An exposed β-strand edge beside a greasy helical surface poses a double chemical problem. A binder has to supply backbone hydrogen bonds to the strand and cover the nonpolar side chains next to it, all while accommodating the aspartates around the rim. The site here belongs to the cell envelope integrity protein TolA from Rhizobiaceae, and its partner is a 65-residue minibinder. All structures and binding effects described here are inferred by computation, not observed in experiments.

The target sequence: MWPLRGIVLVAASFAMAVTASAETKADRIVKILSATIPSCWAMPAPPEGQKADPFSVSFKLTPDGSVKSRPTAGKEPASDYERMTIESGVRAILRCAPYSALVTSGLPYEDWKDITIHFDPSQTDF

The starting binder: MDVFEEIKEYRRSKGKKILWLMYIELDSNPEQPNVIVKTEDDKKPKFFKYEKDKDGDPKFYKEIN

Modelled complex:
């Protein structure tokens, strides 16, 4: 007696839902900033054997895209190189102002008025 | 593991030397997974959206720049 082998699930339909996320307002804001802020950042070259740890800089924008006040660093520097690197991040935020692309984007001001940039310069070890 | 450390590990496994990383946090939506990466090989920084698969491993980043 030869039993018929019912392989019913040969097509495991792997509906691979590649989750195509719809672009959010936050995604659009971050895309604008990511096209802008890196071009304004002149990271200081590290002296031999020196590193700077990751740091953050927070800032507030006005509705016209200007920076309200001097951006605030999230840490105290541990070295002169780290101080220079943190200051370079602050200068990048100021140098890119006014953020006209945010103003003309039509995106809600309340969504982009308060920003923190996280910098990690520590991988420049040669 | 934070987003910087996961990206460093992933890029290092691909044999690329990272020079710096940056990511942007909006107070209105602080859990936005993004990263900007400058590598030694590339003249310009690249922007990625960061995603994980069901096993917690990084999957393909979408370059926007």
């Amino acid at each position: 007696m030869w039993p018929l082998r019912g392989i019913v699930l040969v097509a495991a339909s792997f509906a691979m839902a590649v989750t195509a996320s719809a672009e959010t307002k936050a995604d659009r804001i971050v895309k604008i900033l990511s096209a802008t802020i890196p071009s304004c950042w002149a990271m200081p070259a590290p002296p031999e054997g020196q590193k700077a740890d990751p740091f953050s800089v927070s800032f507030k924008l006005t509705p016209d895209g200007s920076v309200k006040s001097r951006p605030t660093a999230g840490k105290e520097p541990a070295s002169d190189y780290e101080r220079m690197t943190i200051e370079s991040g602050v200068r990048a935020i100021l140098r890119c102002a006014p953020y006209s692309a945010l103003v003309t984007s039509g995106l809600p001001y309340e969504d982009w008025k308060d920003i923190t940039i996280h910098f990690d310069p520590s991988q420049t070890d040669f | 593991m934070d987003v910087f450390e996961e990206i460093k590990e992933y890029r290092r496994s691909k044999g690329k030397k990272i020079l710096w990383l940056m990511y942007i946090e909006l107070d209105s939506n602080p859990e936005q997974p993004n990263v900007i990466v400058k590598t030694e090989d590339d003249k310009k920084p690249k922007f990625f959206k960061y995603e994980k698969d069901k096993d917690g491993d990084p999957k393909f980043y979408k370059e926007i720049n």

In the starting model, the binder's first strand pairs with TolA's strand from Asp114 to Asp120. Binder residues Trp20, Met22, Ile24 and Leu26 lie across the neighboring hydrophobic surface. Each mutant is compared with the template, meaning the best design so far.

The first mutant has phenylalanine in place of Leu21, a residue of the pairing strand that rests against TolA's Asp120 and shares a backbone hydrogen bond with it. Predicted binding is reduced. Phenylalanine keeps both contacts, so they do not explain the loss, though a bulky ring may be a poor neighbor for a carboxylate.

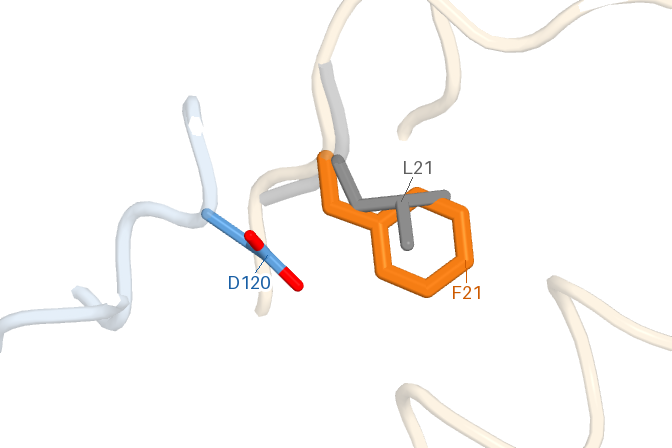
Phenylalanine in place of Leu21 beside TolA's Asp120, with the old side chain gray, the new one orange and the target blue. Each close-up shows one of several predicted models, with close polar atoms joined by dashes; some don't hold up in repeat predictions, and the text doesn't count them.

Isoleucine in place of Tyr10 changes a position in the binder's helix that has no lasting contact with TolA. Predicted binding is unchanged, and the template stays. Isoleucine does not engage the target either.

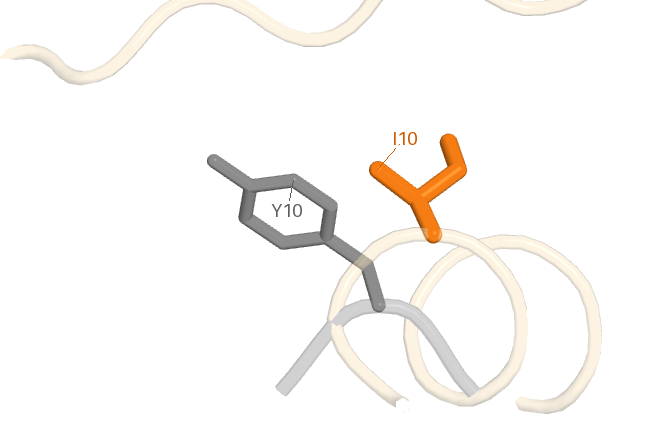
Isoleucine in place of Tyr10, with no target residue near enough to draw.

Arginine in place of Leu21 returns to the strand position lying against TolA's Asp120. The mutant comes out about level in the prediction and is set aside. Arginine adds a salt bridge to Asp120 and a hydrogen bond to the target's Ser122, but the binder's Lys8 loses its own bridge to Asp120, and its Ile36 leaves TolA's Pro38. The gains and losses probably cancel.

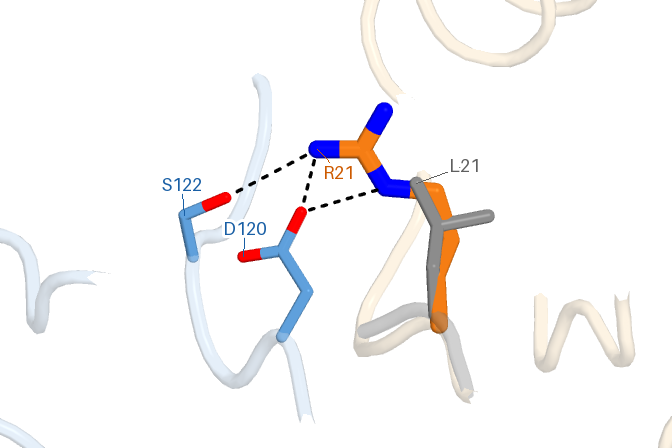
Arginine in place of Leu21, with TolA's Asp120 and Ser122.

Threonine in place of Asn65 alters the binder's C-terminal residue, which has no regular partner on the target. The mutation makes no clear difference to predicted binding. Threonine finds no partner either, and asparagine stays.

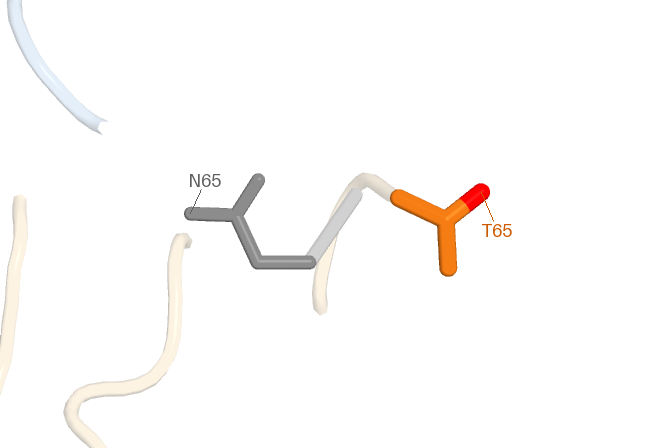
Threonine in place of Asn65, with the old binder overlaid on the new pose and no target residue close enough to show.

The next mutant combines valine in place of Ile18, lysine in place of Pro33 and glutamine in place of Lys49. Of the two loop residues, Ile18 only grazes TolA's Gln123 and Thr124, and Pro33 makes no stable contact. Lys49, on the third strand, forms a salt bridge with TolA's Asp27.

Together the mutations are predicted to strengthen binding, and all three enter the template. Val18 settles against Thr124 and hydrogen bonds to it through the backbone, while Lys33 takes over the bridge to Asp27, which Gln49 hardly reaches. The binder's Lys8 also gains a hydrogen bond to TolA's Ser122. The extended backbone pairing is a plausible cause, but no single mutation can be credited.

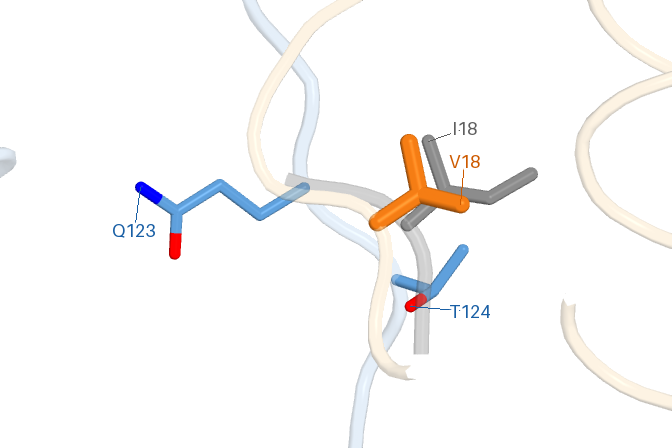
Valine in place of Ile18, with TolA's Gln123 and Thr124.

Tyrosine in place of Leu19 enlarges a first-strand residue that lightly brushes TolA's Met43, Asp120, Pro121 and Gln123. This mutant comes out far behind in the prediction. The ring lies against the target's Met43 and Phe126, and the binder's Gln32 gains a hydrogen bond to TolA's Asp27, but Val18 loses its whole hold on Thr124. Making room for tyrosine seems to pull the adjacent backbones apart.

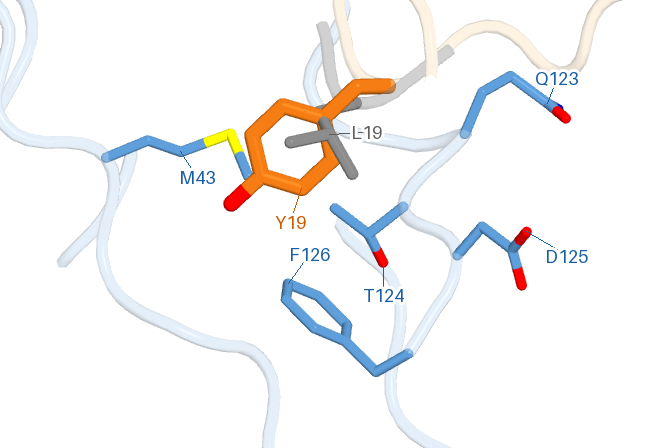
Tyrosine in place of Leu19, with TolA's Met43 and Gln123 through Phe126.

Another mutant carries isoleucine in place of Val18, leucine in place of Lys33 and tyrosine in place of Phe47. In the template, Val18 pairs with TolA's Thr124, Lys33 bridges to its Asp27, and Phe47 on the third strand leans on its Ser34. Predicted binding is sharply reduced. Tyr47 adds a hydrogen bond to the backbone of Ser34, but the Thr124 pairing and the salt bridge both disappear. Those losses probably dominate, although their shares cannot be separated.

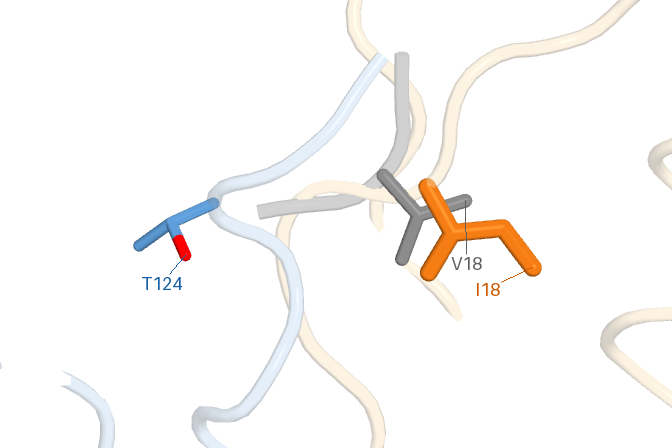
Isoleucine in place of Val18, with TolA's Thr124.

Serine in place of Leu21 shortens the side chain that rests on TolA's Asp120. Predicted binding is improved, and Ser21 joins the template. The backbone hydrogen bond survives without the side-chain packing, and the binder's Arg12 now bonds to the backbone of TolA's Asp125. Given that phenylalanine does worse than leucine here and arginine no better, a small polar residue may best suit the carboxylate, leaving it accessible to water and to the binder's Lys8.

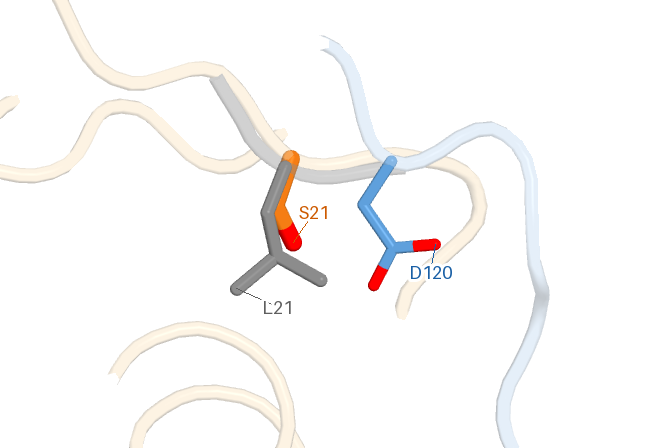
Serine in place of Leu21, with TolA's Asp120.

Asparagine in place of Asp55 removes a charge from a binder loop that does not engage TolA. The mutation is neutral in the prediction and is not kept. Asn55 also stays off the target. The bond from Arg12 to TolA's Asp125 vanishes, which suggests that it contributes little.

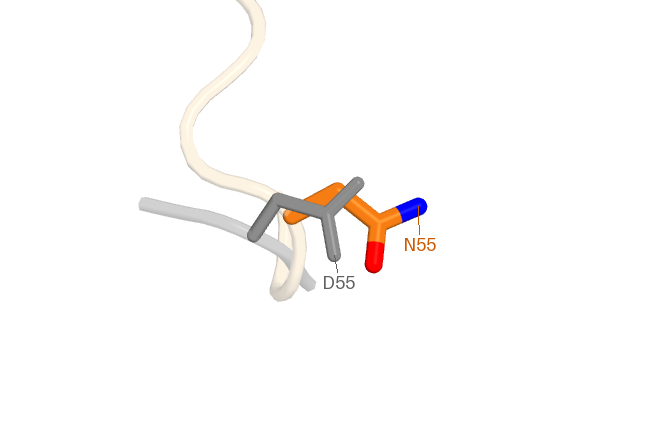
Asparagine in place of Asp55, with no target residue within drawing range.

Tryptophan in place of Arg12 replaces the helix residue that makes that bond to Asp125. The mutation is predicted to weaken binding. The indole lies against TolA's Thr124 and Phe126 instead. Since the hydrogen bond appears dispensable, the cost may come from added bulk by this target loop, or from losing a positive charge near its aspartate.

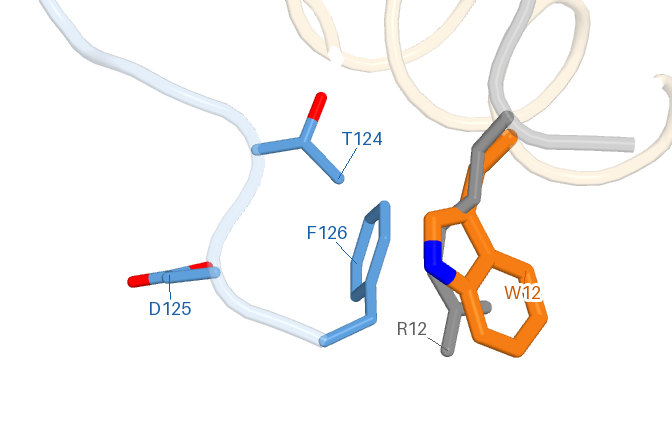
Tryptophan in place of Arg12, with TolA's Thr124, Asp125 and Phe126.

Valine in place of Trp20 changes a first-strand residue that covers TolA's Pro38, Trp41 and Met43. Predicted binding falls steeply. Valine makes no consistent contact, and the binder's Met22 loses touch with TolA's Ile37, although its Leu26 picks up the target's Ile115. Valine generally suits strands, but it is probably too short to cover this nonpolar patch.

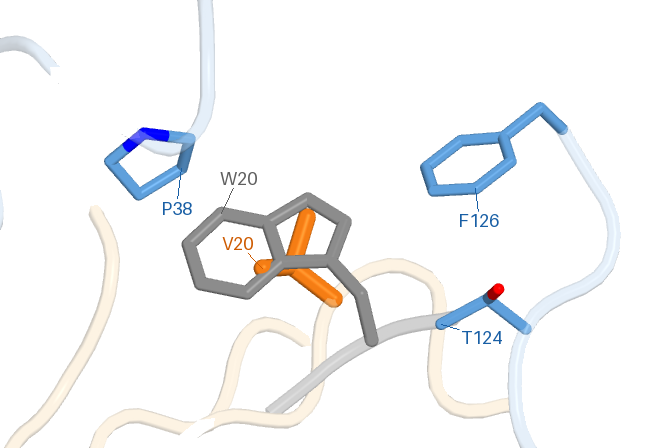
Valine in place of Trp20, with the old binder overlaid on the new pose and TolA's Pro38, Thr124 and Phe126.

Next come glutamate in place of Trp20, tryptophan in place of Ile24 and lysine in place of Asn65, all in one mutant. Trp20 covers the patch just described, Ile24 nestles among TolA's Val30, Leu33, Ser34 and Ile117, and Asn65 has no firm contact. The mutant comes out far behind in the prediction. Its placement on TolA is too uncertain for contacts to be read. A charge on a hydrophobic patch and a large ring in a snug pocket are both plausible causes.

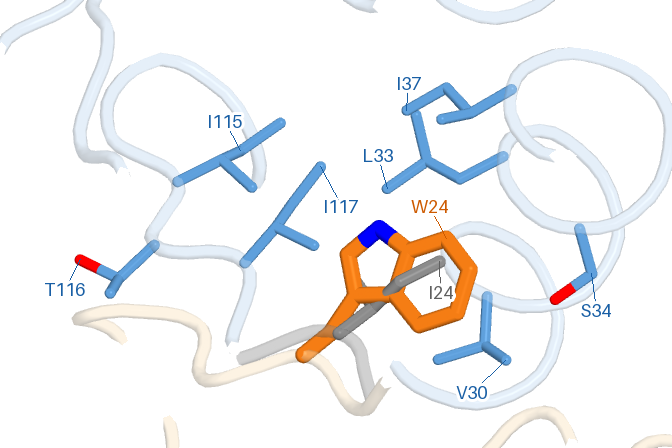
Tryptophan in place of Ile24, with TolA's Val30, Leu33, Ser34, Ile37 and Ile115 through Ile117.

Lysine in place of the binder's own Asp27 reverses the charge of a loop residue that pairs its backbone with TolA's Asp114, bringing two carboxylates close together. Predicted binding is essentially unchanged, so aspartate stays. Lysine preserves the pairing but sits near the target's Lys60, apparently trading one repulsion for another.

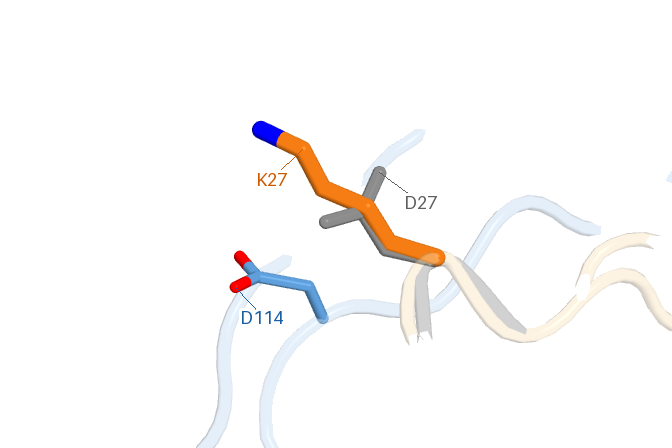
Lysine in place of the binder's Asp27, with TolA's Asp114.

Lysine in place of Leu19 revisits a strand residue that now skims TolA's Met43, Pro121, Ser122 and Gln123. The prediction puts this mutant level with the template, which is retained. Lysine makes the same glancing contacts and, unlike tyrosine, leaves Val18 paired with the target, perhaps because a flexible chain can bend out of the way.

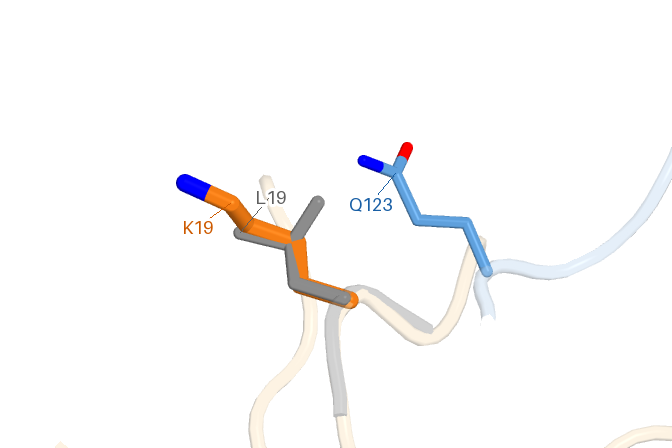
Lysine in place of Leu19, with TolA's Gln123.

Arginine in place of Lys46 keeps the charge at a third-strand position with no persistent target contact. The mutant comes out ahead in the prediction and becomes the template. Arginine itself stays off TolA. Elsewhere, binder residues Gln32 and Ile64 meet the target's Ala26 and Lys31, respectively, and Gln49 hydrogen bonds to its Asp27, while Arg12 lets go of its Asp125. A subtle reseating is possible, but no direct contact explains the gain.

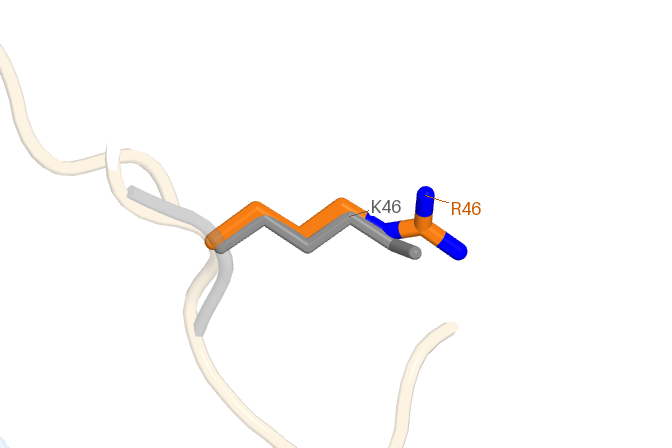
Arginine in place of Lys46, with no target residue near enough to draw.

Threonine in place of Glu25 changes a first-strand residue that pairs with and rests on TolA's Thr116 while hydrogen bonding to its His118. Predicted binding is reduced, and glutamate stays. Threonine keeps both hydrogen bonds but shifts its packing to His118, and Gln32 and Gln49 lose their new contacts with the target's helix. Glutamate's reach and charge may fit better beside the histidine.

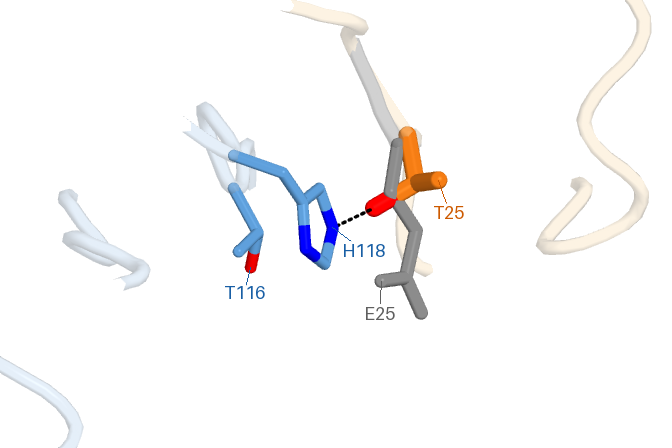
Threonine in place of Glu25, with TolA's Thr116 and His118.

The best design overall carries Val18, Ser21, Lys33, Arg46 and Gln49. It comes out far ahead of the starting binder in the prediction, with a confidently modelled interface.

Its sequence: MDVFEEIKEYRRSKGKKVLWSMYIELDSNPEQKNVIVKTEDDKKPRFFQYEKDKDGDPKFYKEIN

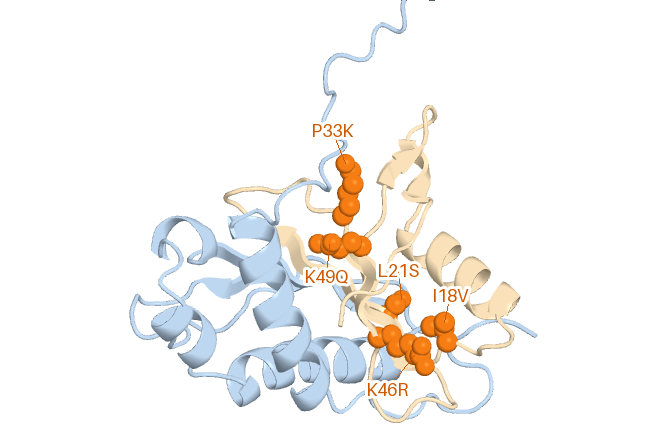
The whole final complex, with TolA pale blue, the binder pale orange and side chains that differ from the start as orange spheres.

Against this target, the predictions favor a binder strand that pairs with TolA's Asp114, Thr116, His118 and Asp120, with a further backbone hold on Thr124. Both mutants that specifically lose that hold, made by Val18, fall far behind. One face of the strand should be hydrophobic, with a broad aromatic at position 20 followed by Met22, Ile24 and Leu26, though only Trp20 is tested alone. On the other face, small polar serine is preferred at 21 and glutamate over threonine at 25.

Around the rim, the favored design lays Phe4 over TolA's strand and offers Lys8 to its Asp120 and Gln49 to its Asp27. The predictions argue against shrinking Trp20 and against the aromatic rings tried at binder positions 12, 19 and 21. Extra side-chain contacts appear to be a poor trade when they cost backbone pairing.